Designing a minibinder against the small subunit of aniline dioxygenase

The target was the small subunit of an actinomycete aniline dioxygenase.

Target sequence: MTVDAASEHSRTRPTPRPLPDPEILAFLYLEARLADEGRYSEWESLWADDDDTVEYRVPMHPDDDPRTTLAYINDNRRRIKSRVAQLNTGNRHSQTPPSVMRRIVSNSEVVAEDADTVTVESNFALFEYRIRQRFWAGRVIHTIRRSADGLRLIRKVVHLVDAGGPVETLAFLI

Starting binder, 65 residues: GLTLEELIEEYEDEFAIFLDIVEQAIELLEELIDDDDDDDEIEEVLESFESEYNWFYNEVIKNYL

Predicted structure:
């Protein structure tokens, strides 16, 4: 059971990960468009109804243990419903005027796949205007379930490039 | 400083964020207790909560009168 140093180095050369199927990319783009356009109830409808598997999470540090650390967002399915209800209130000070947003989701790679789920990592860049231009960027992980009635989102984890600072106001879906 | 009503209106998103943090902490602690996990993991959640409370105090509470 020995592996020499030269053999190990050549076996660790990185290789490209597969690209998502076009229907998976279309789903990622739909999720992004609904979030950008403030169509929060439609965005919620993308999620599976199973509380035990659903996770929307924006950690403060990429290595945070979700069992023991608080996050900018850490939602099960019930909390996603509550968050969407909050976002749909029309009189929030932080969204008067509302943010105007467009994001790019790109460089998508399949990082895991089994019989009925696929997990995709992508980069994103979000251009937001409210009072001034703001930029948000990071890595986003989607886990999507294929079921008889279509695609459902079961996991979204967002790693912001500027994570690790104080809690920032997220007045929209990141 | 601000009155309480002014504070709530001016910082409504920060209040919403902190209430979310409280709810997260409660759910994490309930799950750790139900799983019979040890005190070190519970203490880790409490330390994370303290950090978020300090943020909220410094951003919001100290502006109260």
């Amino acid at each position: 059971m020995t592996v020499d140093a030269a053999s190990e180095h050549s076996r660790t050369r990185p290789t490209p990960r597969p690209l998502p199927d076009p229907e998976i990319l279309a789903f990622l783009y739909l999720e992004a468009r609904l979030a950008d356009e403030g169509r929060y109830s439609e965005w919620e409808s993308l999620w599976a109804d199973d509380d035990d598997t659903v996770e929307y999470r924006v950690p403060m540090h990429p290595d945070d243990d979700p069992r023991t650390t608080l996050a900018y967002i850490n939602d099960n399915r019930r909390r996603i419903k509550s968050r969407v209800a909050q976002l749909n209130t029309g009189n929030r000070h932080s969204q008067t005027p509302p943010s105007v947003m467009r994001r790019i989701v790109s460089n998508s790679e399949v990082v895991a796949e089994d019989a009925d789920t696929v997990t995709v990592e992508s980069n994103f860049a979000l251009f937001e205007y409210r009072i001034r231009q703001r930029f948000w960027a990071g890595r986003v992980i989607h886990t999507i379930r294929r079921s008889a009635d279509g695609l459902r989102l079961i996991r979204k984890v967002v790693h912001l490039v500027d994570a690790g600072g104080p809690v920032e106001t997220l007045a929209f879906l990141i | 400083g601000l009155t309480l009503e002014e504070l709530i209106e001016e910082y409504e998103d920060e209040f919403a964020i902190f209430l979310d943090i409280v709810e997260q902490a409660i759910e994490l602690l309930e799950e750790l207790i139900d799983d019979d996990d040890d005190d070190d993991e519970i203490e880790e959640v409490l330390e994370s909560f303290e950090s978020e409370y300090n943020w909220f105090y410094n951003e919001v509470i100290k502006n109260y009168l």

The site combined an exposed stretch from R67 to L70, a basic helical patch around R79 and R83, and loops carrying H93 and T169. The strongly acidic binder met it with two helices. All structures and outcomes here were computed, and none was measured. Each variant was built on the best design so far, its parent.

Variant 1. L28K and D37S changed binder residues that both met target R67, the leucine by packing and the aspartate through a salt bridge. Against the parent, the variant was predicted to bind more weakly. It had no reliable pose. Adding a positive charge near an arginine while removing a negative one may have been costly.

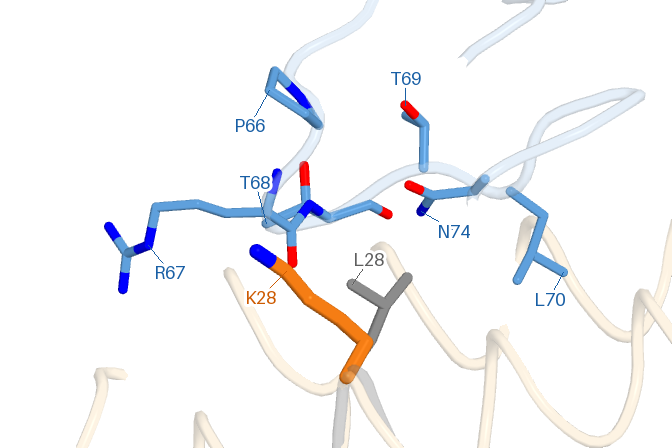
L28K laid onto the earlier pose near target P66 to L70, with the old side chain gray, the new one orange and target residues blue. In every panel, a dashed line is a polar contact in that particular model; only those that persist from model to model count as bonds in the text.

Variant 2. E10Q neutralized a glutamate that grazed target H93, and F49W enlarged a ring resting on target L70. In sum, the pair was a predicted setback. The binder could not be placed confidently. Tryptophan may have crowded L70, though neither swap was tested alone.

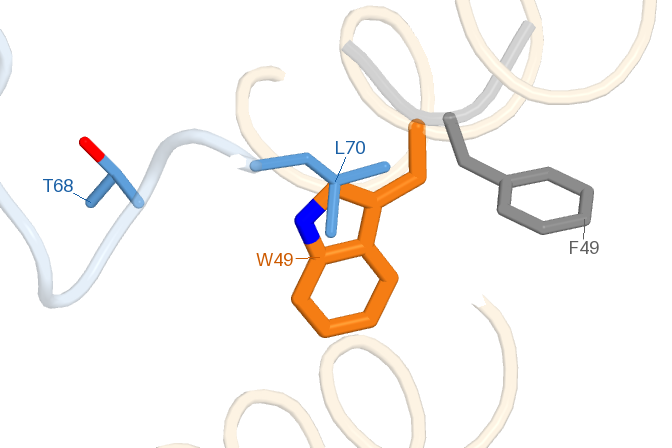
F49W beside target T68 and L70.

Variant 3. E12P replaced a glutamate that lay against target H93 and hydrogen-bonded to its backbone, while L28K again replaced the leucine on target R67. The prediction was a far worse binder. No trustworthy pose emerged. Proline can disturb a helix, but the lysine could equally have been responsible.

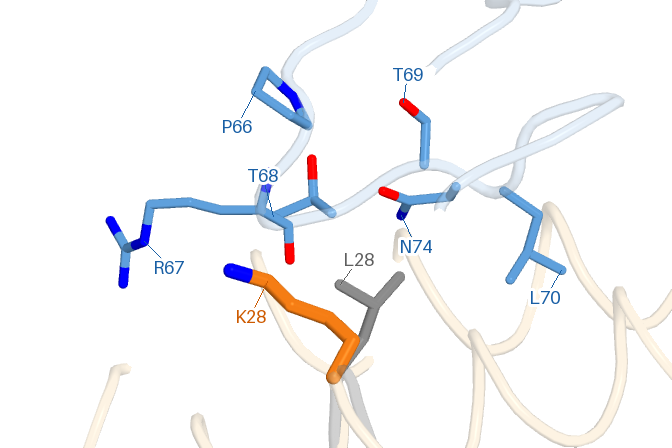
L28K laid onto the earlier pose near target P66 to L70.

Variant 4. E10P changed the glutamate at the edge of target H93, and E44K reversed the charge of one that touched and hydrogen-bonded to target T68. The binder would probably hold just as tightly, by the prediction, and the parent stayed. P10 made no lasting contact and K44 only brushed T68, suggesting that neither glutamate was essential.

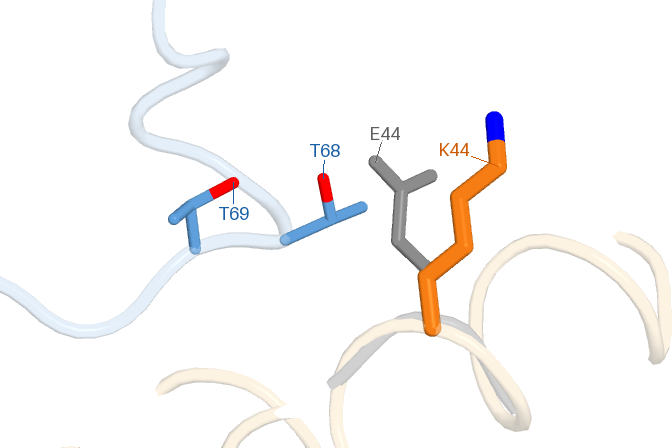
E44K beside target T68 and T69.

Variant 5. E12K reversed the charge next to target H93, and L28I put a beta-branched side chain in place of the leucine on target R67. Together they yielded a much looser binder in the model, with no dependable pose. Lysine may have suited the nearby target R92 poorly, or isoleucine may have fitted badly.

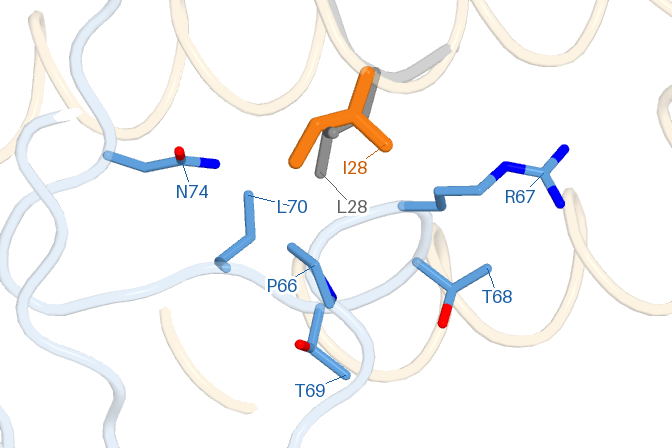
L28I laid onto the earlier pose near target P66 to L70.

Variant 6. E14N altered a hydrogen-bond partner of target T169, L32V shortened a leucine skimming target R67, and E41R replaced a glutamate that paired with R67 and lay against T68. The combination was computed to be unfavorable for binding, and its pose was uncertain. Facing one arginine with another is a plausible cause, although it was not isolated.

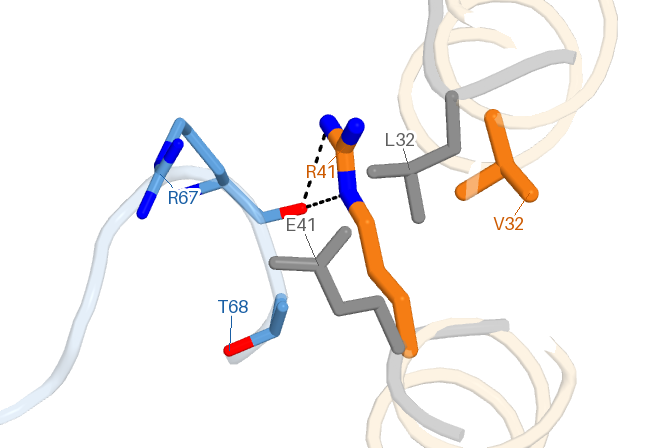
E41R and L32V near target R67 and T68.

Variant 7. D20N neutralized an aspartate that bridged target R79 and R83 while sitting close to the like-charged D75. A25P replaced an alanine just touching target L70. Relative to the parent, predicted binding was far weaker. No pose was convincing. Lost salt bridges, a proline in mid-helix, or both could account for that.

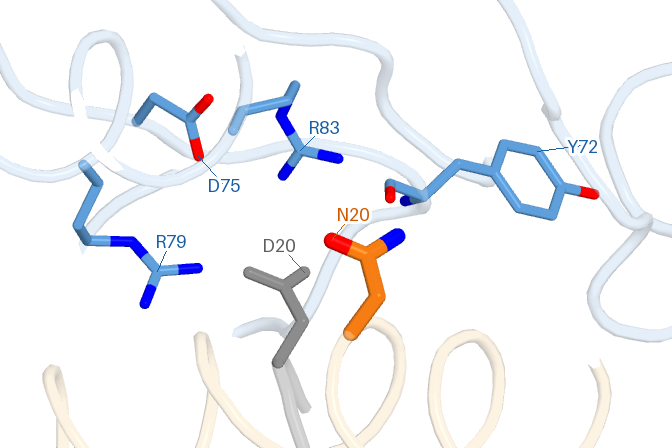
D20N laid onto the earlier pose near target Y72, D75, R79 and R83.

Variant 8. L28K was made alone, replacing the leucine against target R67. The computed verdict was a large setback, again without a credible pose. In this parent, lysine apparently could not make up for the leucine's packing, perhaps because of the neighboring positive charge. This swap alone could therefore explain variant 3.

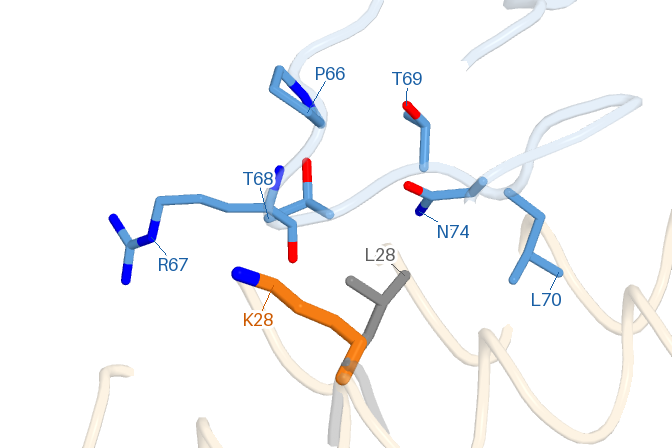
L28K laid onto the earlier pose near target P66 to L70 and N74.

Variant 9. E12L replaced the glutamate bonded to the backbone of target H93, and E52R replaced one resting on target M60. The model gave a better binder, which became the parent. L12 only skimmed Q86 and R92, whereas R52 reached across M60, L70 and Y72. Binder E10 settled against H93, and A25 and L28 against L70, while D13 and S48 lost packing with T169 and L70, respectively. Arginine's long stem may have covered the nonpolar patch better, but the two swaps cannot be separated.

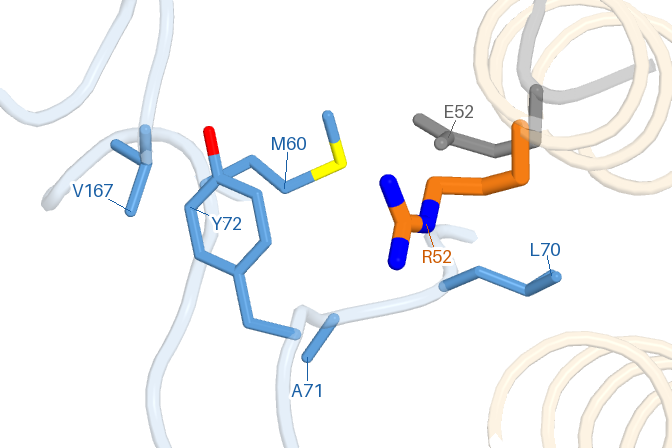
E52R among target M60, L70, A71, Y72 and V167.

Variant 10. I17F put an aromatic ring where isoleucine had leaned on target T169. This probably left the binder holding less tightly, according to the model. F17 touched T169 and L170, but binder Q24 and L28 lost their packing against L70. The bulkier side chain may have shifted the first helix.

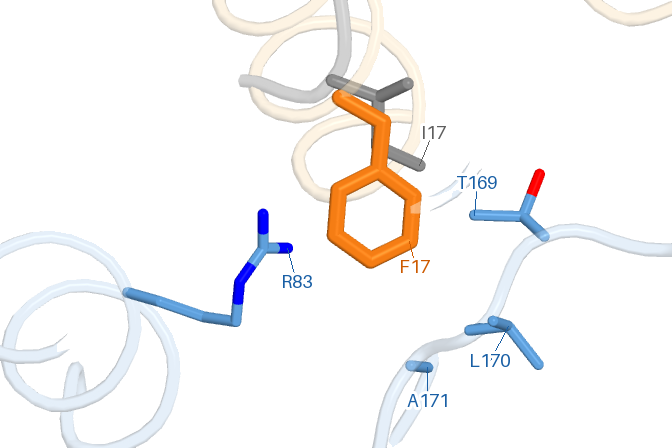
I17F near target R83, T169, L170 and A171.

Variant 11. D37S changed a loop aspartate that, in this parent, had no persistent target contact. It yielded a tighter predicted binder and was carried forward. S37 hydrogen-bonded to target R67, and binder E27 gained a hydrogen bond to N76. A small neutral residue may have let this very acidic loop settle. The same swap had accompanied variant 1, where L28K may have masked any benefit.

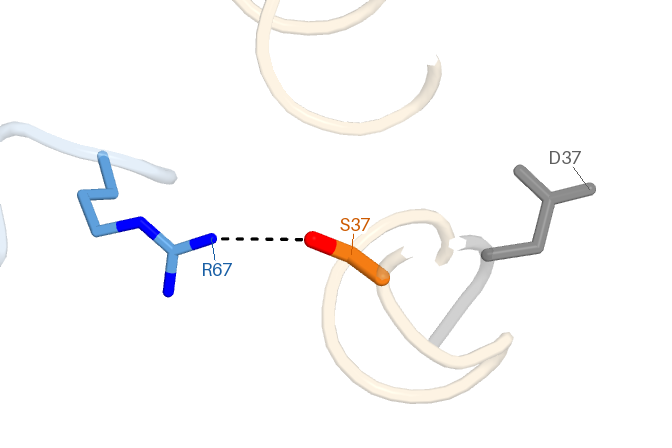
D37S beside target R67, with the old binder laid onto the new pose.

Variant 12. L28K now replaced a leucine that contacted target R67, T69 and L70. The swap was neutral for predicted binding and was not kept. K28 retained those contacts, added T68 and hydrogen-bonded to the backbone of P66. The contrast with variant 8 suggests that the intervening swaps had secured the pose enough to accommodate lysine.

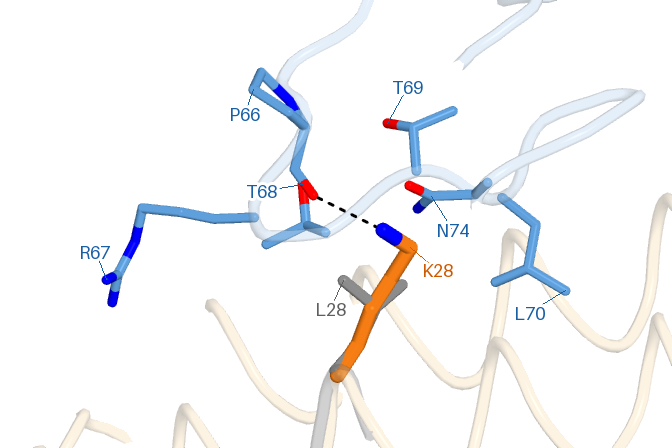
L28K beside target P66 to L70.

Variant 13. L2N changed a residue with no regular target contact, I17T made the side chain on target T169 smaller and more polar, and L32Y enlarged one grazing target R67 and T68. Compared with the parent, the variant was expected to bind far more weakly. No reliable pose remained, so the contacts could not show which swap was responsible.

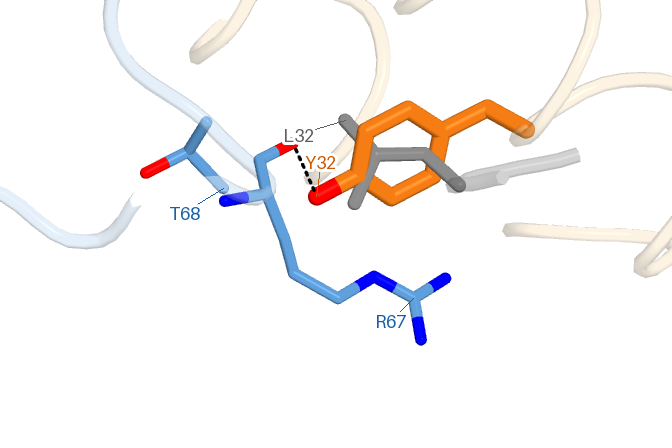
L32Y near target R67 and T68.

Variant 14. I17F and L28K together replaced the isoleucine on target T169 and the leucine on target R67, T69 and L70. The net result was a predicted setback. F17 moved onto Y72, and K28 bonded to the P66 backbone but left R67. Binder I21 and S48 gained packing with L70, and L32 with R67, yet Q24 again lost its packing with L70. With L28K neutral alone in this parent, phenylalanine was the likelier cause.

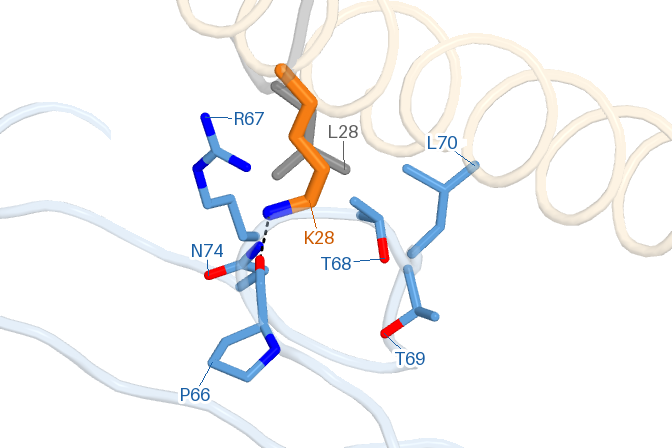
L28K, in the variant also carrying I17F, near target P66 to L70.

Variant 15. L28K, at the leucine spanning target R67, T69 and L70, was paired with S48H, which replaced a serine hydrogen-bonded to the target L70 backbone. The model returned a much worse binder. K28 again reached P66. H48 lay against T69 and L70 without the serine's hydrogen bond, and binder Q24 and R52 both lost packing with L70. Histidine was probably too large for this close approach, at least alongside K28.

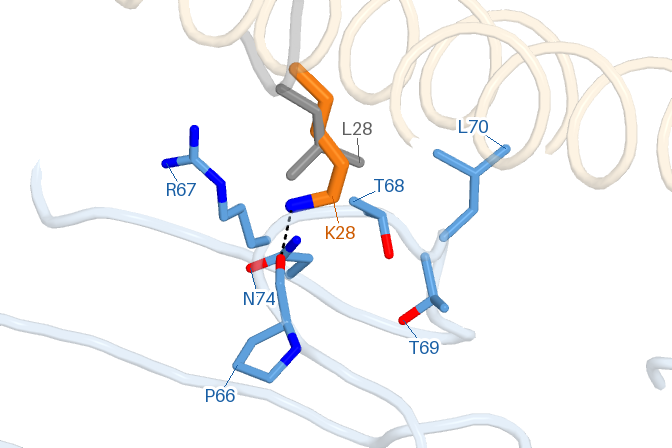
L28K, in the variant also carrying S48H, near target P66 to L70.

Variant 16. D13E lengthened an aspartate hydrogen-bonded to target Q86 and S94, L28K replaced the leucine on target R67, T69 and L70, and R52L replaced the arginine on target M60 and L70. The three probably tightened binding, by the prediction, and all were kept. E13 formed a salt bridge with R92 and hydrogen bonds to S94 and the H93 backbone, while binder E10 and Y11 gained contacts with H93. K28 bonded to the P66 backbone, and L52 nestled among M60, L70, A71 and Y72. Glutamate's reach and leucine's nonpolar fit are both plausible contributors, though neither was isolated.

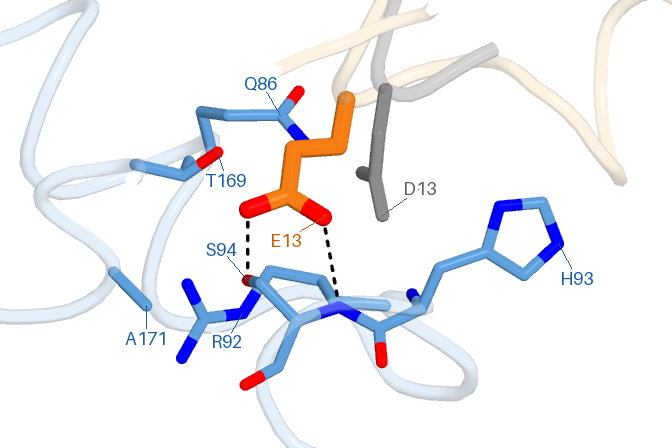
D13E among target Q86, R92, H93, S94, T169 and A171.

Variant 17. L12P replaced a leucine that only brushed target Q86. It yielded a binder predicted to be equivalent to the parent, which was retained. P12 skimmed Q86 and N91, while binder E10 and E13 lost some of their contacts with H93. The contacts do not explain why those losses were tolerated, but the side chain at position 12 seemed peripheral.

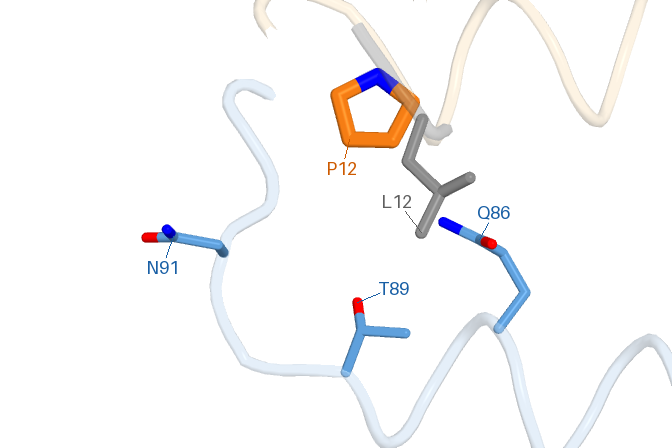
L12P near target Q86, T89 and N91.

The best design was variant 16, which carried E12L, D13E, L28K, D37S and E52L relative to the start. Its modelled interface was confident, and its predicted binding was far better than that of the starting design.

Final sequence: GLTLEELIEEYLEEFAIFLDIVEQAIEKLEELIDDDSDDDEIEEVLESFESLYNWFYNEVIKNYL

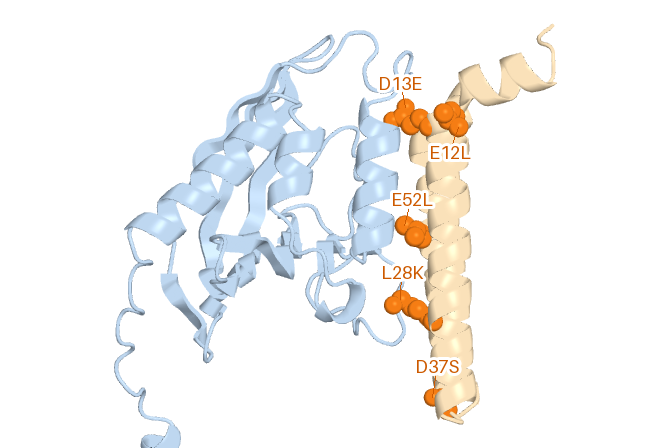
The final complex, with the target pale blue, the binder pale orange and side chains that differ from the start as orange spheres.

The predictions favored a binder that combined a nonpolar center with acidic and polar edges. Target L70 was the hub, surrounded by binder Q24, A25, F49 and L52, with the leucine also covering M60 and Y72 and a small serine at 48 bonding to the L70 backbone. The target's arginines were met by carboxylates: E13 at R92, D20, E23 and E27 at R78 or R79, and D35 and E41 at R67. Beside R67, serine at 37 was preferred to aspartate, the only gain traced to a single swap. Positions 12 and 44 appeared permissive, while lysine at 28 was tolerated only after other changes had accumulated.

The predictions argued against phenylalanine at 17 and, less directly, histidine at 48, both of which came with lost packing around L70. On weaker evidence from combined swaps, they also disfavored tryptophan at 49, proline at 25, and giving up the negative charge at 20 or 41.